# Mutating a minibinder against YjaB

A loop phenylalanine, flanked by leucines and isoleucines, marked the binding site on YjaB, a putative bacterial N-acetyltransferase. All structures and outcomes here reflect how a structure prediction model saw the interface, and none was measured.

Target sequence: MNPISIRIASKNDANDIAGLVDRLLREIMEAIGINAFNSNAVAMTEQLMRSIPDQDHFILIAETEDKAIGFAALSPAFSLYAGGYFGLVTELFVAPGHRSAGVGKQLIEHCLTLAASKNWSQLEVTTPPLPQFDRTLKFYQSNGFAITGGRKLKCPTAPRKL

Starting binder, 81 residues: SDDDSENLTEEEFEEQKARVKIAIEIVLNMGKPSLEVLKLINQVIRRLRRKGELEEAEEIQQQLDILKVYKTDEELDKVFN

In silico complex, binder last:
């Protein structure tokens, strides 16, 4: 097994990250048996990568033999009740051919190290409630995450007129 | 006429409903539903209403209404008209 390197991605990595996001979305659609998402994810991801804020928003990229094989997205959050900043792991993906090599564990360990260096109090992640993702839940639990509570509610922010 | 859920057994429908509910959770988080998923959600709602499961149908309808905000009126007309 060739060595795995993990680093903070730059805007030059946009195409590689977009490929991994496309793979992630295809895997989800296969798991649910429903074509749930639009097929333009690659172009949209490339555009979003070029607009990421410069501070405290990180994409970590995992590579072997100069090929991108995984990524994690980490964003800051702030809570008065939680005593300040904490981190949100908004995405974590490892290509299927590399999942037995500890790439996911290394990605999350880098996220934890980065959060500690920023004095963020904790990391949070949300997992889909799908049987195909039970391994992902167990993966996070084995890396020090605990299930908490709460309900996630969503409202679109489209412009409103008074 | 286009409602394939009418051809499903109760067991098949419960499986379809479970998969659609999972898809709803994911696309609510991502904000990018396809027209195909909106059609499937509506099929589940229609069958629930025909079965008299009105509270469950209304809960799913509220989720569908949220997802529709990501589509234009023209796109929605292709699916719902």
């Amino acid at each position: 097994m060739n060595p795995i390197s993990i680093r903070i991605a730059s805007k030059n990595d946009a195409n590689d990250i977009a490929g991994l996001v496309d793979r992630l979305l295809r895997e989800i659609m296969e798991a649910i048996g429903i074509n749930a998402f639009n097929s333009n994810a690659v172009a949209m991801t490339e555009q979003l990568m070029r607009s990421i804020p410069d501070q405290d928003h990180f994409i970590l990229i995992a590579e072997t033999e100069d090929k991108a094989i995984g990524f994690a997205a980490l964003s800051p959050a702030f809570s008065l009740y939680a005593g300040g900043y904490f981190g949100l792991v908004t995405e974590l993906f490892v290509a299927p051919g590399h999942r037995s090599a500890g790439v996911g564990k290394q990605l999350i360990e880098h996220c934890l190290t980065l959060a500690a260096s920023k004095n963020w109090s904790q990391l949070e992640v949300t997992t889909p409630p799908l049987p195909q993702f039970d391994r992902t839940l167990k993966f996070y639990q084995s890396n020090g995450f605990a299930i908490t509570g709460g309900r996630k509610l969503k409202c679109p922010t489209a412009p409103r007129k008074l | 006429s286009d409602d394939d859920s009418e051809n499903l057994t109760e067991e098949e429908f419960e499986e379809q409903k479970a998969r659609v509910k999972i898809a709803i959770e994911i696309v609510l988080n991502m904000g990018k539903p396809s027209l195909e998923v909106l059609k499937l959600i509506n099929q589940v709602i229609r069958r629930l209403r025909r079965k008299g499961e009105l509270e469950e149908a209304e809960e799913i309808q509220q989720q569908l209404d949220i997802l529709k905000v990501y589509k234009t009126d023209e796109e929605l007309d292709k699916v719902f008209n």

At the start, binder helix 2 laid I26, V27 and M30 against that phenylalanine, target F37. In the following loop, binder S34 hydrogen-bonded to the target backbone at N35 and A36. Binder V37 and L40 in helix 3 met target I34, while I66 and V69 in helix 4 rested against target P156. Each trial mutated the working design, meaning the best design up to that point.

## Trial 1: P33T

P33T, in the binder loop after helix 2, lowered predicted affinity and was dropped. Proline had only grazed target A36 and N38, but with threonine the model could not place the binder confidently. Proline's rigid ring may have helped shape the loop.

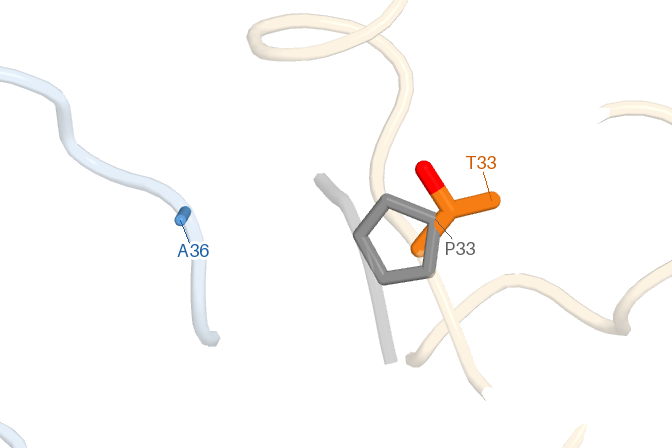
P33T near target A36, with the old side chain gray, the new one orange and the target blue. Each close-up shows one of several predicted models, with close polar atoms joined by dashes; only those that persist from model to model count as bonds in the text.

## Trial 2: M30L

M30L, in binder helix 2, scored level with the working design and was not kept. Methionine had reached target L25 and F37, whereas the shorter, branched leucine met only F37. Hydrophobic contact with the ring apparently sufficed.

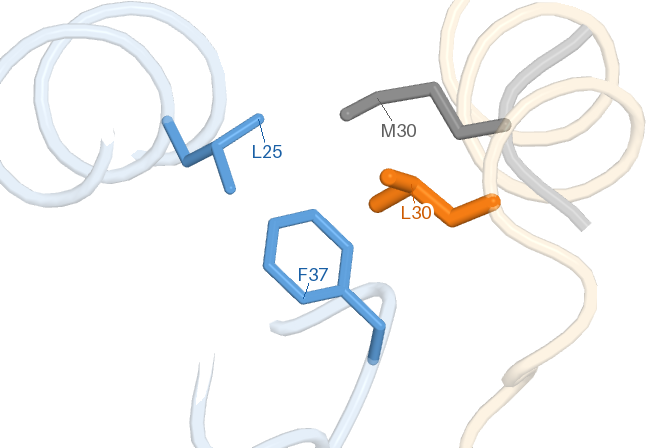
M30L with target L25 and F37.

## Trial 3: Q61R

Q61R, in binder helix 4, left predicted affinity about the same, so glutamine stayed. Neither side chain touched the target consistently, leaving the added positive charge without an evident partner there. Elsewhere, binder E25 gained contact with target L130.

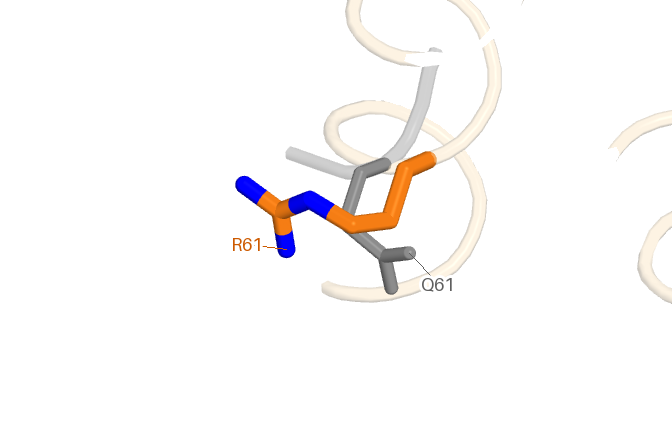
Q61R, with no target residue near enough to draw.

## Trial 4: R19K

The mutation R19K in binder helix 2 brought neither a predicted gain nor a loss and was set aside. Both long, positive side chains only brushed target I32 and I34, consistent with a peripheral position.

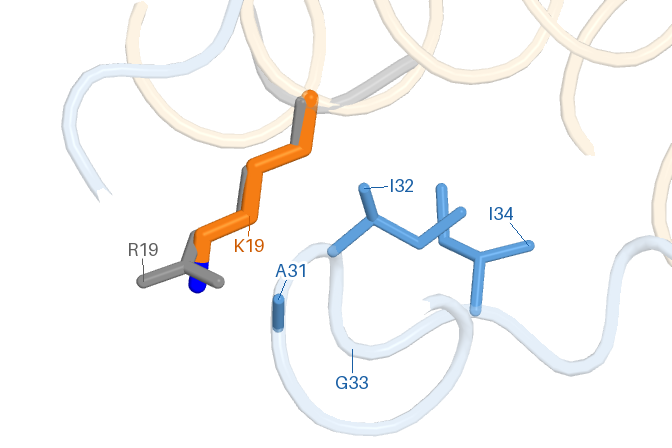
R19K with target A31, I32, G33 and I34.

## Trial 5: V69F

With V69F in helix 4, the binder was about as likely to bind, by the model. Valine had rested on target P156, while the larger phenylalanine lay against target R160 instead. The new contact may have offset the old one, and valine was retained.

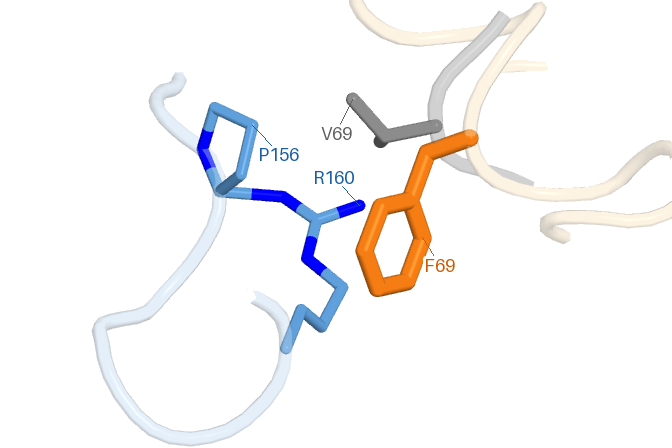
V69F with target P156 and R160.

## Trial 6: V69T

V69T, at the same binder position, scored alongside the working design and was not adopted. Threonine replaced a valine methyl with a hydroxyl, and contact with target P156 became faint. Together with V69F, this suggested that little depended on that contact.

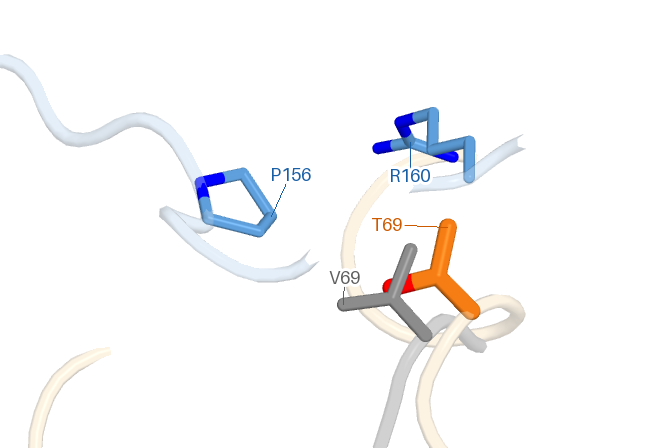
V69T with target P156 and R160.

## Trial 7: K32N

K32N, in the binder loop after helix 2, gave a predicted gain and entered the working design. Lysine had leaned on target M44. Asparagine instead hydrogen-bonded to target N40, and its backbone paired with that of target N38. A short amide able to donate and accept hydrogen bonds plausibly suited this polar stretch.

Other contacts shifted too and may have contributed. Binder E25, I26 and M30 picked up target L130, F133 and I28, respectively, while binder L40 loosened from target I34.

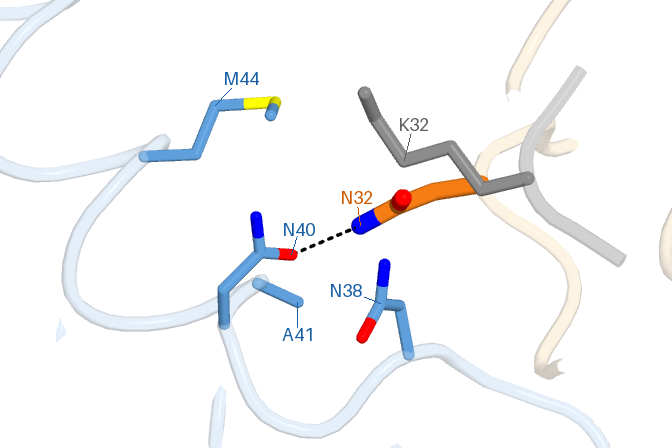
K32N with target N38, N40, A41 and M44.

## Trial 8: E36H

E36H, in binder helix 3, scored about the same as the working design, which now carried K32N. Glutamate's hydrogen bond to target N35 gave way to histidine resting against the same residue. The exchange appeared even, and glutamate stayed.

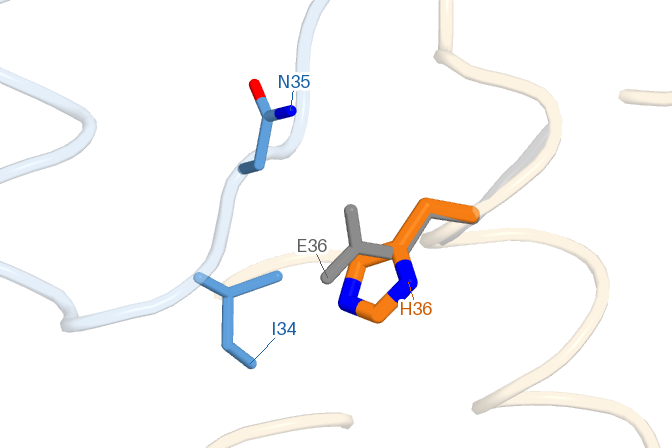
E36H with target I34 and N35.

## Trial 9: D73N

After D73N in binder helix 5, predicted affinity held steady, and the mutation was dropped. Aspartate had formed a salt bridge with target R160 and touched K161, whereas neutral asparagine only skimmed K161. Binder L40 also regained target I34. Either the salt bridge was worth little, as is common near solvent, or that contact compensated.

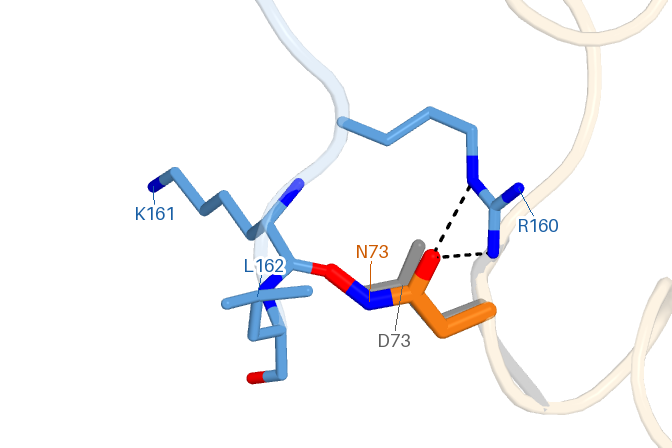
D73N with target R160, K161 and L162.

## Trial 10: I26M

I26M, in binder helix 2, made no appreciable difference to predicted affinity and was not carried forward. Methionine kept target I28 and F133 but traded I32 and F37 for P128 and P129. Binder M30 also gained target L25, and binder L40 gained target I34. This hydrophobic patch seemed able to accommodate either nonpolar shape.

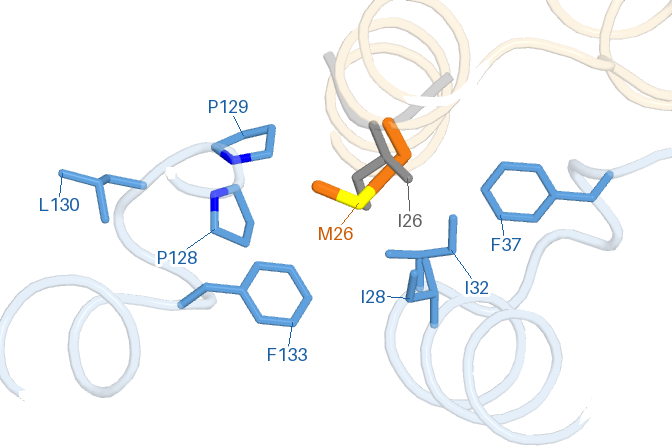
I26M among target I28, I32, F37, P128, P129, L130 and F133.

## Trial 11: V37G

V37G, in binder helix 3, caused a large predicted loss and was rejected. Valine had nestled against target I34 and A36, while glycine made only glancing contact with target N35. A new contact between binder V20 and target I34 did not make up for it. Removing the side chain probably left the hydrophobic surface poorly covered, and glycine's flexibility may also have weakened the helix.

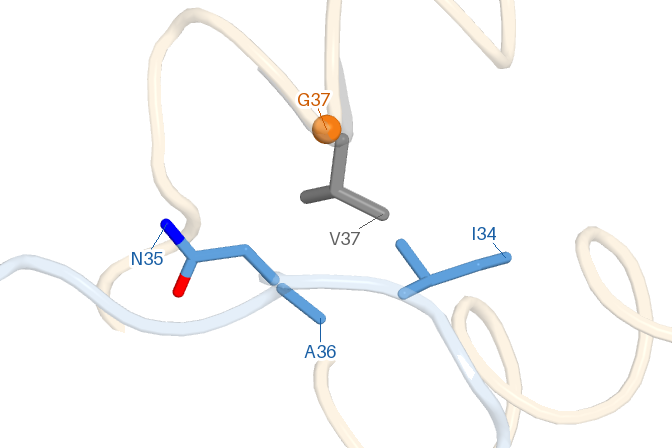
V37G with target I34, N35 and A36.

## Trial 12: L40P

L40P, a turn further along binder helix 3, scored far below the working design and was discarded. Both residues touched target I34 only lightly, so the local contact did not explain the result. Proline lacks the backbone NH that a helix needs and likely distorted this one.

Wider changes fitted that reading. Binder E25 lost target L130, and binder I26 lost target I32 and F133. New hydrogen bonds from binder P33 and S34 to target N38 and A36, respectively, did not compensate, nor did binder R19 reaching target I32.

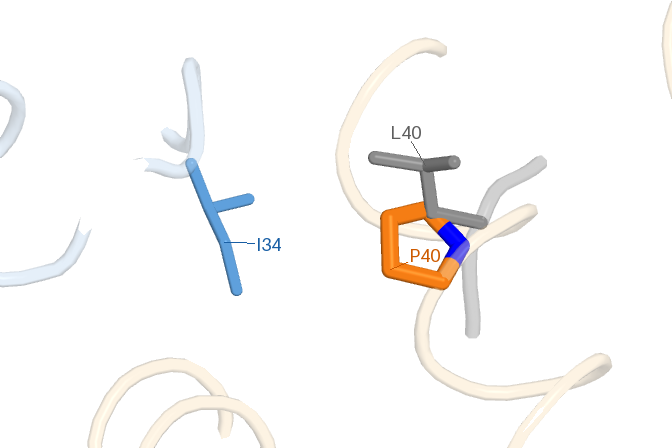
L40P with target I34.

## Trial 13: K71H

With K71H, in the binder loop after helix 4, predicted affinity was far higher, and the mutation joined K32N in the working design. Lysine had brushed target N38 and R160, and histidine brushed only N38, so the contacts did not explain the gain. Removing a positive charge near target R160 may have eased repulsion, but that remained a guess.

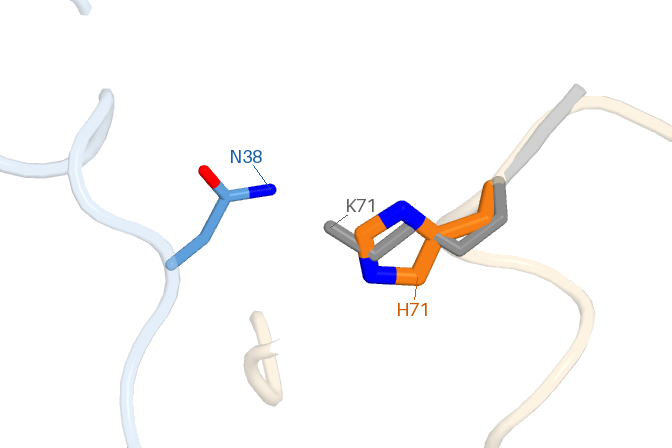
K71H with target N38.

## Trial 14: N32V

N32V, in the loop after helix 2, made the binder much less likely to bind, by the model, so asparagine stayed. Valine preserved both the backbone hydrogen bond and the close contact with target N38, but its nonpolar side chain could not hydrogen-bond to target N40. Lysine had also lacked that bond, suggesting that it underlay asparagine's advantage. Valine's branching may additionally have strained the loop.

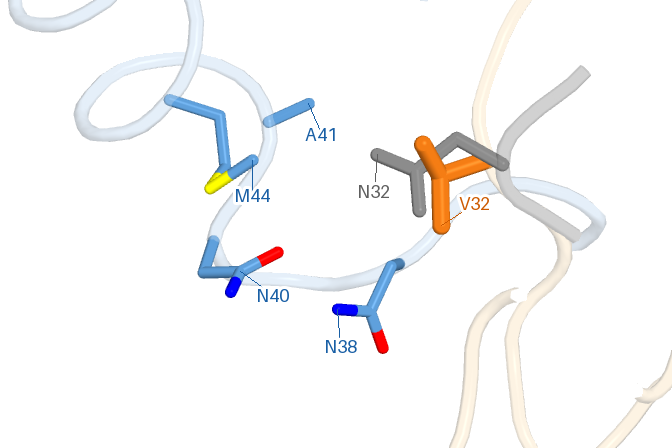
N32V with target N38, N40, A41 and M44.

## Trial 15: N29Q

N29Q, in binder helix 2, scored on a par with the working design and was not kept. Asparagine had touched target P128. The longer glutamine also reached target T126 and T127 and hydrogen-bonded to the T126 backbone, while its own backbone bonded to target K154. The cost of ordering and desolvating a flexible polar side chain may have cancelled these additions.

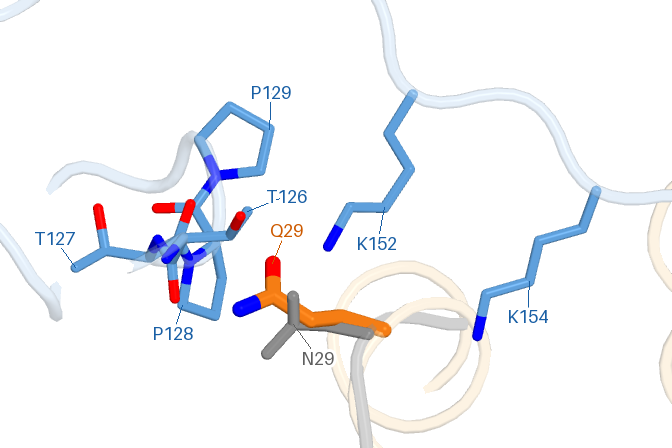
N29Q with target T126, T127, P128, P129, K152 and K154.

## The final design

The best design overall carried K32N and K71H. It scored far above the start, and its interface was predicted with confidence.

Final sequence: SDDDSENLTEEEFEEQKARVKIAIEIVLNMGNPSLEVLKLINQVIRRLRRKGELEEAEEIQQQLDILKVYHTDEELDKVFN

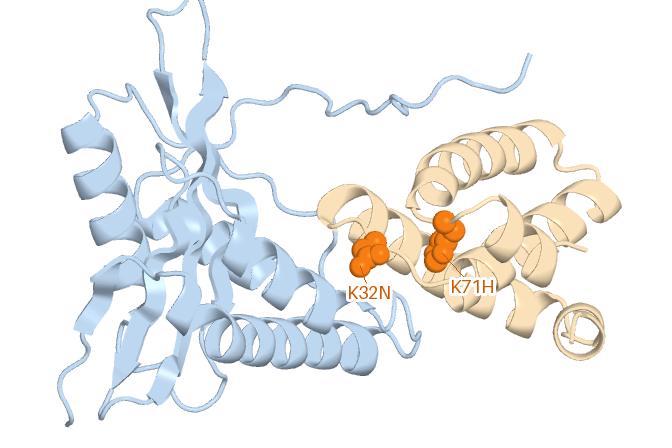
The final complex, with the target pale blue, the binder pale orange and the side chains introduced by K32N and K71H as orange spheres.

## What YjaB wanted from a binder

The predictions favored a hydrophobic face on binder helix 2, with I26, V27 and M30 around target F37 and I26 extending to target I28, L130 and F133. Methionine at 26 or leucine at 30 was tolerated without benefit. In helix 3, they favored a nonpolar side chain at binder position 37, here valine, over target I34 and A36.

Along the target's polar stretch, they favored asparagine at binder position 32, bonded to target N38 and N40, followed by proline at 33. Binder S34 bonded to the target backbone but was never varied. Histidine was strongly preferred to lysine at binder position 71, for uncertain reasons.

The binder residues to avoid, by the model, were valine or lysine at 32, threonine at 33, and the helix breakers glycine at 37 and proline at 40. The mutations tried at 19, 29, 36, 61, 69 and 73 changed little, and extra contacts alone did not ensure higher predicted affinity.